The target is the BRCT domain of DNA ligase from Treponema pallidum.

Target sequence: QAESPLRGKSFCFSGSLRNGDRATIHRIRALGGVVRTSVTRDLSYLIFESLSQPYRTAQKLKKEQGVALEIISEDEFCRLLDQASASCTHTGET

The starting design is a 76-residue helical minibinder: SRMVARYVNLARKAKKEFPGYSDVQISGIVAPVLYMNGLPPPQEAEKAAVESADEMMKVPDAEMDRMARELKRLIQ

Here is the predicted structure of the unmutated complex.
Amino acid sequence: QAESPLRGKSFCFSGSLRNGDRATIHRIRALGGVVRTSVTRDLSYLIFESLSQPYRTAQKLKKEQGVALEIISEDEFCRLLDQASASCTHTGET
Amino acid sequence: SRMVARYVNLARKAKKEFPGYSDVQISGIVAPVLYMNGLPPPQEAEKAAVESADEMMKVPDAEMDRMARELKRLIQ
Repeated sequence: QAESPLRGKSFCFSGSLRNGDRATIHRIRALGGVVRTSVTRDLSYLIFESLSQPYRTAQKLKKEQGVALEIISEDEFCRLLDQASASCTHTGET
Repeated sequence: SRMVARYVNLARKAKKEFPGYSDVQISGIVAPVLYMNGLPPPQEAEKAAVESADEMMKVPDAEMDRMARELKRLIQ
């Protein structure tokens, strides 16, 4: 099935990307994902470029509440987007 | 293993560079700095970083940024 490979996935950034990297936000949305501005219990991914407060909030949630939130580096995020983009090159949309 | 040796060596350097911080605070910054730089830490170090969360909330953002920059230099 052609599908949105990031459907149901939400992303929040720690660092310079949150300052309006519109191309990255567009890629996420085009792949079916959503971008969040804060770290919450139902967040899928925190992408960290710095260890500022959003990163530390995410670690505290993982410790205290055992959430499924993944804290990933910018390099891991780029791989995730590339893999999702490769999935979208198929023509089997329904 | 090289992964463990790398983590231990950087942690030792960090304790010398930041003597005012506890071992828990050092463990909370060394693992993510290695990860940010493409040098995955051992699983125990990642777990220690999660367990350090309460102590790391006490560190100001400016100090986190400073320590991360200095640790990046010390990797090399």

The site on the target combines a hydrophobic patch (F48, L51, Y55), a helix rich in positive charge (R56, K60, K62, K63) and an acidic edge around E76. The binder's helix 2 covers the patch, helix 3 lies along the basic helix, and helix 4 reaches L51 and R56. All structures and binding outcomes here are computed, not measured.

Each variant makes substitutions in the best binder so far, called the reference.

## Variant 1: G38N

Claim: G38N and the starting design bind about equally. True or false?

Prediction: False; the variant binds better. G38, in a binder loop, has no steady target contact. Asparagine rests against target D75 and hydrogen bonds to it, which probably explains the gain. This becomes the reference.

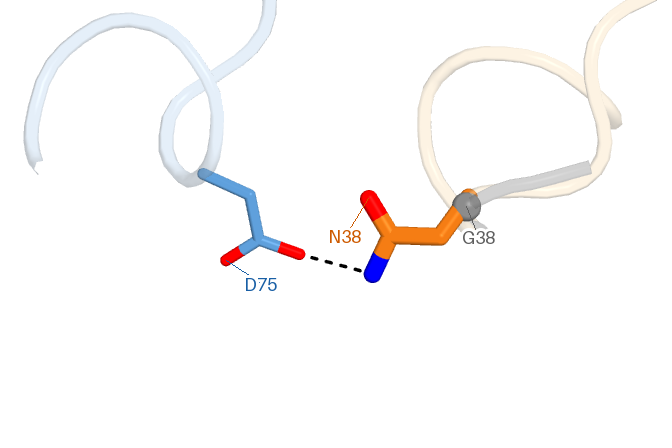
G38N beside target D75, with the old residue gray, the new one orange and the target blue. Each close-up shows one of several predicted models, with close polar atoms joined by dashes; the discussion ignores those that don't recur across predictions.

## Variant 2: Y35K and M57E

Is Y35K with M57E better, worse or the same as the reference for binding?

Prediction: Better. Binder Y35 lies against target F48 and I72; lysine instead forms a salt bridge with E76 and a hydrogen bond to the I71 backbone. M57E trades contact with target R56 for a salt bridge with K60, and binder M56 stops packing against R56. Both new charges complement the target, so either may help. Both are carried forward.

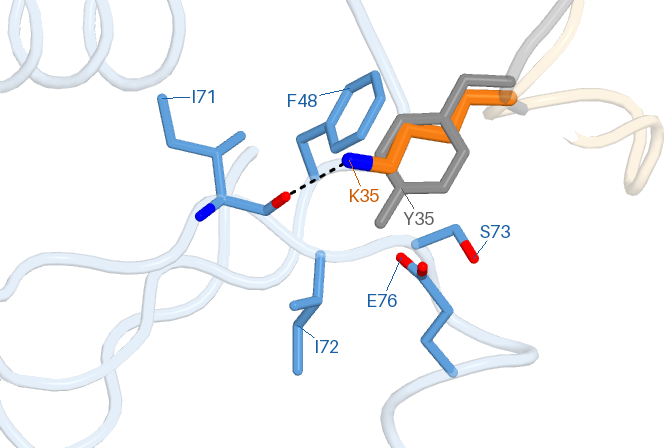
Y35K with target F48, I71, I72 and E76.

## Variant 3: K35Y and M64L

Do K35Y and M64L disrupt association with the target?

Prediction: Yes, severely. Tyrosine touches target F48, I72 and S73 but gives up lysine's bonds to I71 and E76. Binder L64 meets target L51 and R56, as methionine does. The lost polar bonds are a plausible cause, though leucine may contribute.

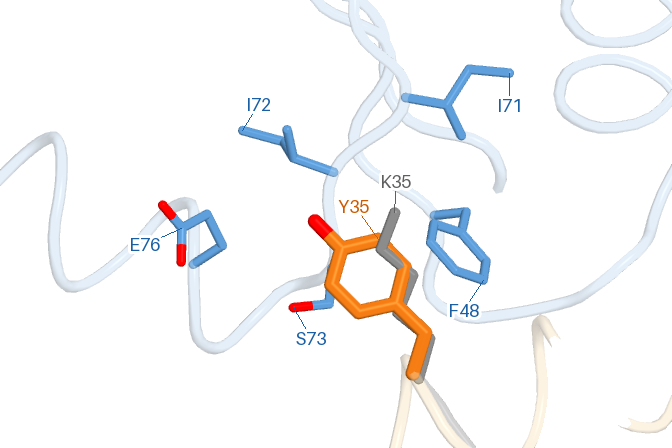
K35Y with target F48, I71, I72 and E76.

## Variant 4: A49H and A53E

Claim: A49H with A53E binds about as well as the reference. True or false?

Prediction: False; it binds far worse, with no reliable placement on the target. In the reference, binder A49 grazes target Q59, while A53 sits against Q59 and K60. Larger side chains may not fit there.

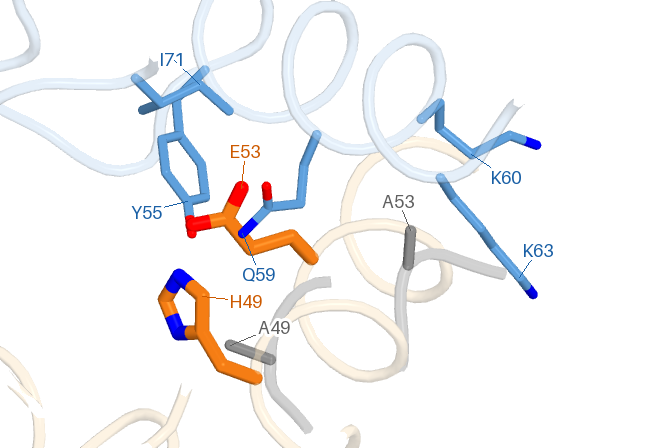
A49H and A53E overlaid on the reference pose, near target Y55, Q59 and K60.

## Variant 5: V59Y and P60V

Does V59Y with P60V bind better, worse or the same?

Prediction: Far worse, and its position on the target is uncertain. Both original loop residues hydrogen bond to target R56 through their backbones. Side chains, especially proline's ring, influence backbone shape, so the substitutions may distort this loop.

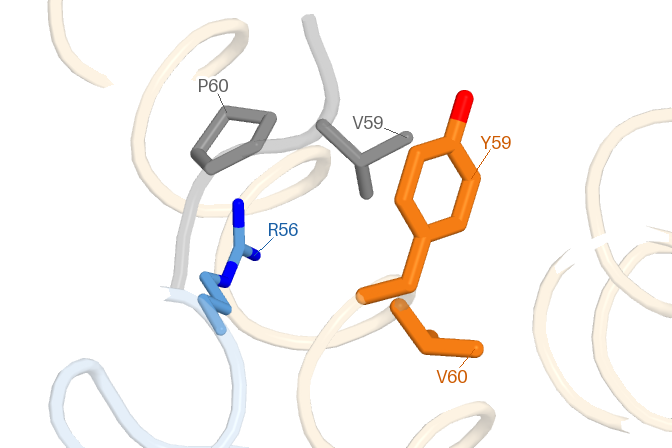
V59Y and P60V overlaid on the reference pose, beside target R56.

## Variant 6: A53W and M64W

Do A53W and M64W disrupt association?

Prediction: Yes, severely, leaving no dependable bound arrangement. In the reference, binder A53 contacts target Q59 and K60, and M64 contacts target L51 and R56. Tryptophan may be too bulky at either position.

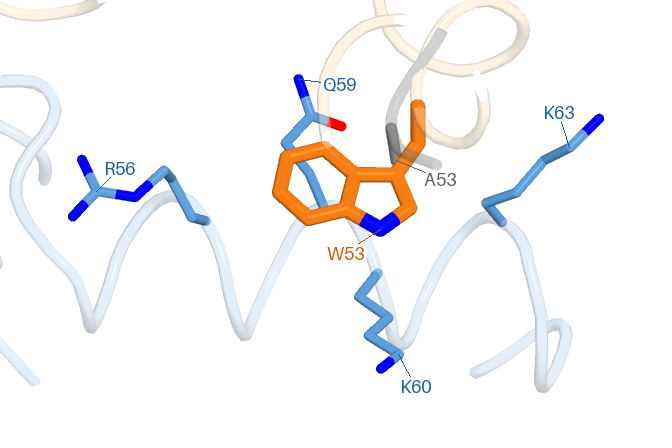
A53W with target R56, Q59, K60 and K63.

## Variant 7: A49D and A53L

Claim: A49D with A53L binds about as well as the reference. True or false?

Prediction: False; it binds far worse. Aspartate gains a hydrogen bond to target Y55, and leucine touches Q59 and K63 rather than Q59 and K60. Elsewhere, binder M36 gains target E49, but P32 loses its packing on target Y55, N38 its packing on D75, and K35 its bond to I71. Larger residues on helix 3 may unsettle the wider interface.

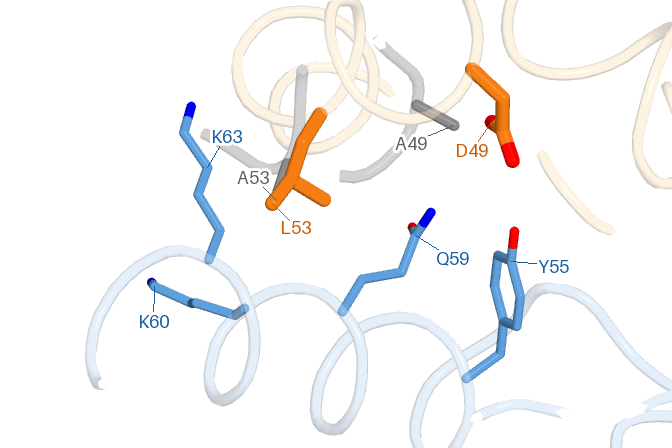
A49D and A53L with target Y55, Q59, K60 and K63.

## Variant 8: D61E and M64T

Is D61E with M64T better, worse or the same for binding?

Prediction: Far worse, with no trustworthy model of the complex. Binder D61 forms a salt bridge with target R56 in the reference. Glutamate keeps the charge but changes the reach, while threonine may be too short to replace methionine against target L51 and R56.

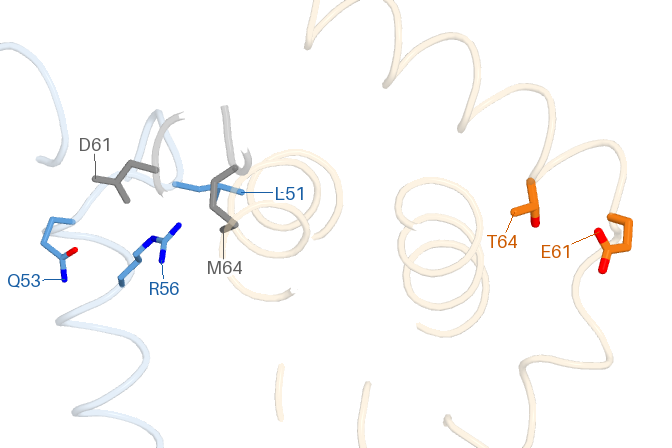
D61E and M64T overlaid on the reference pose, near target L51, Q53 and R56.

## Variant 9: V50A and M64F

Do V50A and M64F disrupt association?

Prediction: Yes, severely. Binder V50 rests against target K62 and K63, whereas alanine only brushes Q59 and K63. Phenylalanine retains methionine's partners, target L51 and R56. Lost valine packing could explain the drop, as could the ring's rigid shape.

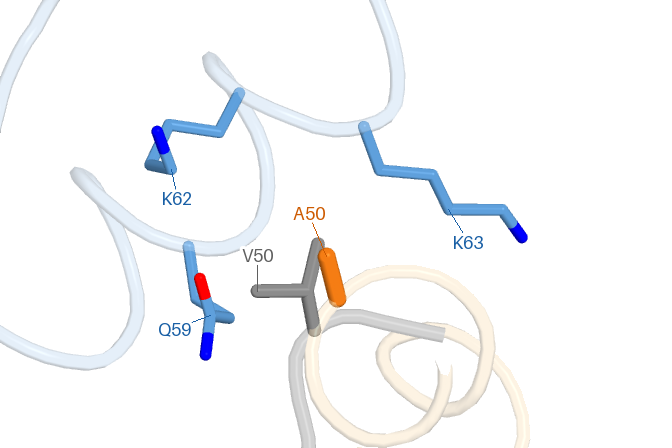
V50A with target Q59, K62 and K63.

## Variant 10: I29Y

Claim: I29Y and the reference bind about equally. True or false?

Prediction: False; the variant binds far worse and cannot be placed with confidence. Binder I29 makes a hydrophobic contact with target L51, where a larger ring with a polar tip probably fits poorly.

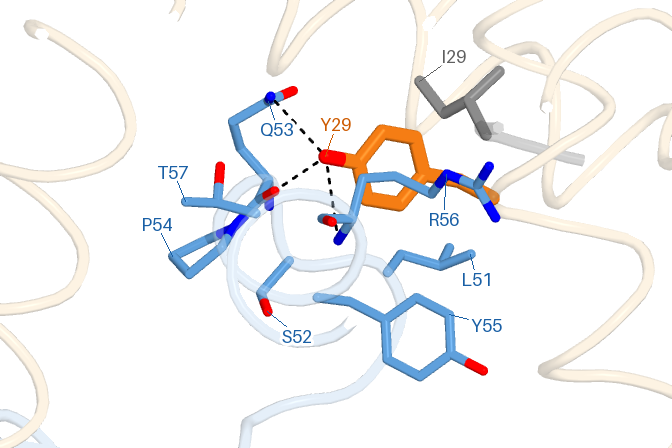
I29Y with target L51, Y55 and R56.

## Variant 11: M36L and L39Q

Does M36L with L39Q bind better, worse or the same?

Prediction: Better. Binder position 36 keeps target F48 and exchanges L51 for E49. Position 39 has no steady target contact before or after. Binder N38 gains a hydrogen bond to target R79, and A53 and D54 now lean on target K63. The binder may sit more snugly, though neither substitution can be credited alone. Both join the reference.

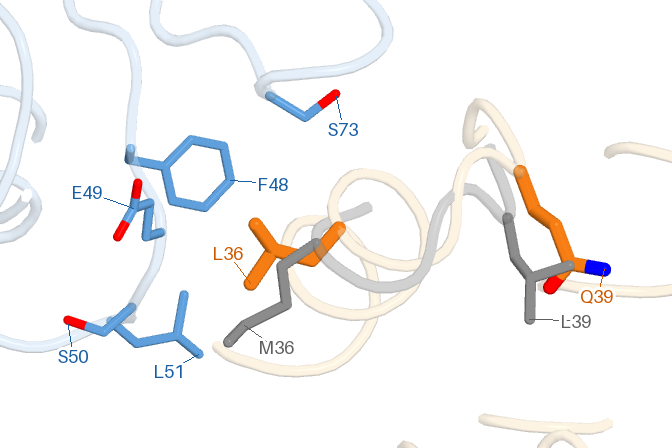
M36L and L39Q with target F48, E49 and L51.

## Variant 12: K35R and D54P

Do K35R and D54P disrupt association?

Prediction: Yes, severely. Arginine keeps the bonds to target I71 and E76 but loses F48. Proline still touches target K63 but forfeits the salt bridges with K60 and K63, and may bend helix 3. The binder shifts, its E51 losing a hydrogen bond to target K63 and its M64 losing contact with R56.

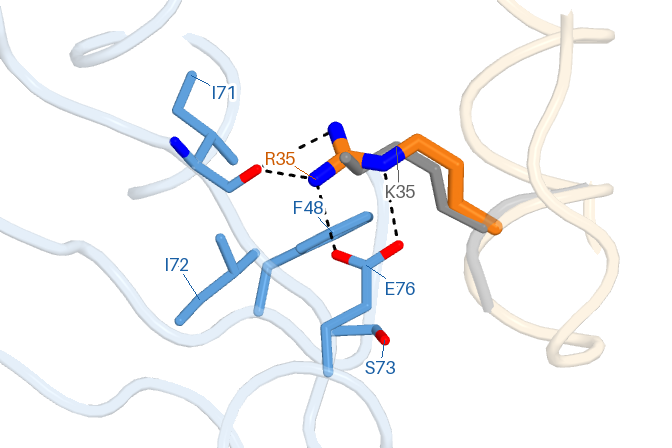
K35R with target F48, I71 and E76.

## Variant 13: L36I and E51A

Claim: L36I with E51A binds about as well as the reference. True or false?

Prediction: False; it binds worse. Isoleucine keeps target F48 but loses E49. Alanine preserves the backbone hydrogen bond to target K63, although binder D54 no longer packs against that lysine. Looser packing may account for the decline.

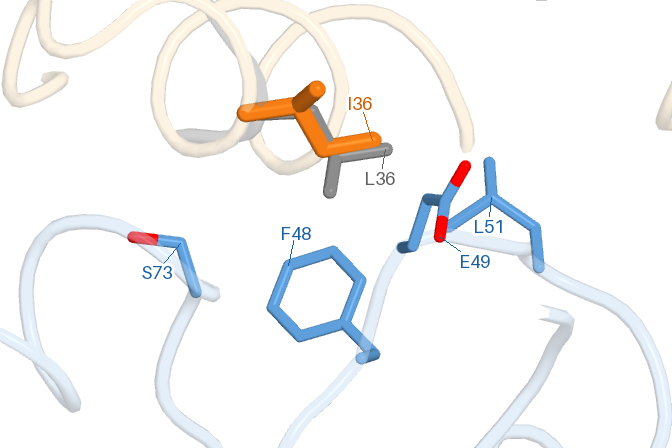
L36I with target F48, E49 and L51.

## Variant 14: L36G and V59Q

Is L36G with V59Q better, worse or the same for binding?

Prediction: Far worse, with no reliable placement. Glycine removes the side chain that meets target F48 and E49, and may weaken helix 2. V59Q could also disturb the loop whose backbone holds target R56.

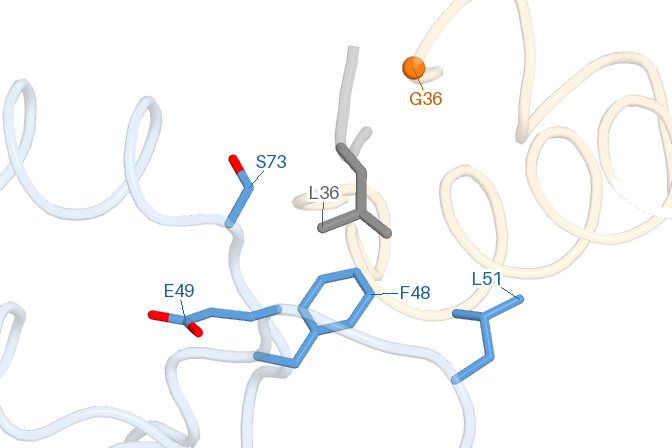
L36G overlaid on the reference pose, near target F48, E49 and L51.

## Variant 15: E51F

Does E51F disrupt association?

Prediction: Yes, severely, and the bound arrangement is uncertain. Binder E51 bonds to target K63 through its backbone, which phenylalanine could also do, so the contacts do not explain this result.

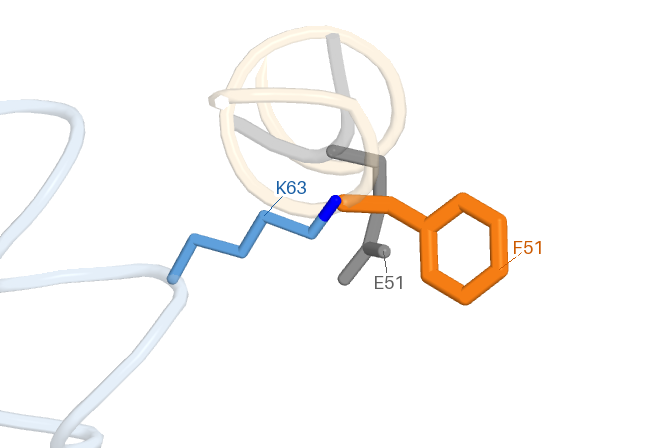
E51F overlaid on the reference pose, beside target K63.

## Variant 16: K35E and D54N

Claim: K35E with D54N binds about as well as the reference. True or false?

Prediction: False; it binds far worse, and no convincing complex emerges. K35E puts a negative charge where lysine pairs with target E76, while D54N neutralizes a partner of target K60 and K63. Poorer charge matching is the likely cause.

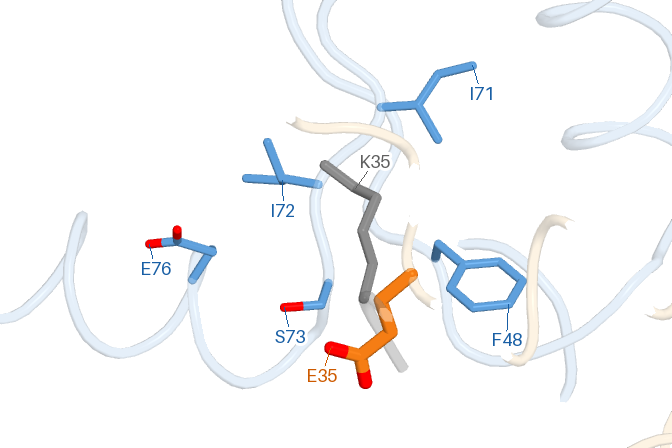
K35E with target F48, I71 and E76.

## What this target wants

The best design is variant 11, carrying Y35K, M36L, G38N, L39Q and M57E. It is predicted to bind far better than the start, with a confidently modelled interface.

Final sequence: SRMVARYVNLARKAKKEFPGYSDVQISGIVAPVLKLNNQPPPQEAEKAAVESADEMEKVPDAEMDRMARELKRLIQ

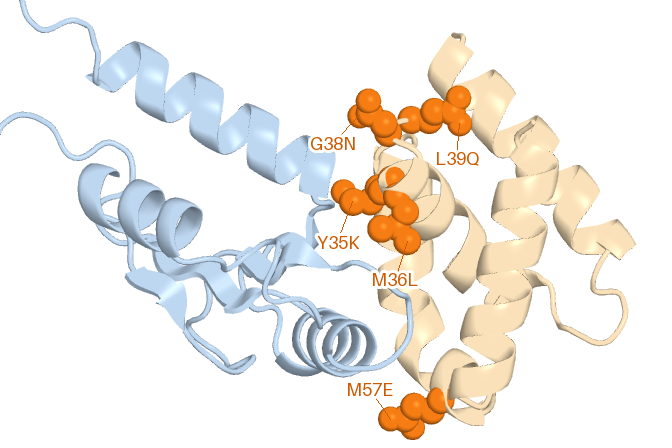
The final complex, with the target pale blue, the binder pale orange and the substituted side chains as orange spheres.

The predictions favor a hydrophobic center flanked by matched charges. Binder I29, P32, L36, M64 and A68 cover the patch around target F48 and L51. At the acidic edge, lysine at 35 pairs with target E76, and asparagine at 38 reaches D75 and R79. Along the basic helix, acidic side chains at binder 54, 57 and 61 engage target R56, K60 and K63, supported by valine at 50, a small alanine at 53 and backbone hydrogen bonds from 51, 56 and 59.

The predictions disfavor tyrosine at 29 and phenylalanine at 51. They also argue against enlarging A49 or A53, replacing M64, altering the loop at 59 and 60, putting glycine or isoleucine at 36, or losing the matched charges at 35 and 54, although these cautions all rest on paired substitutions.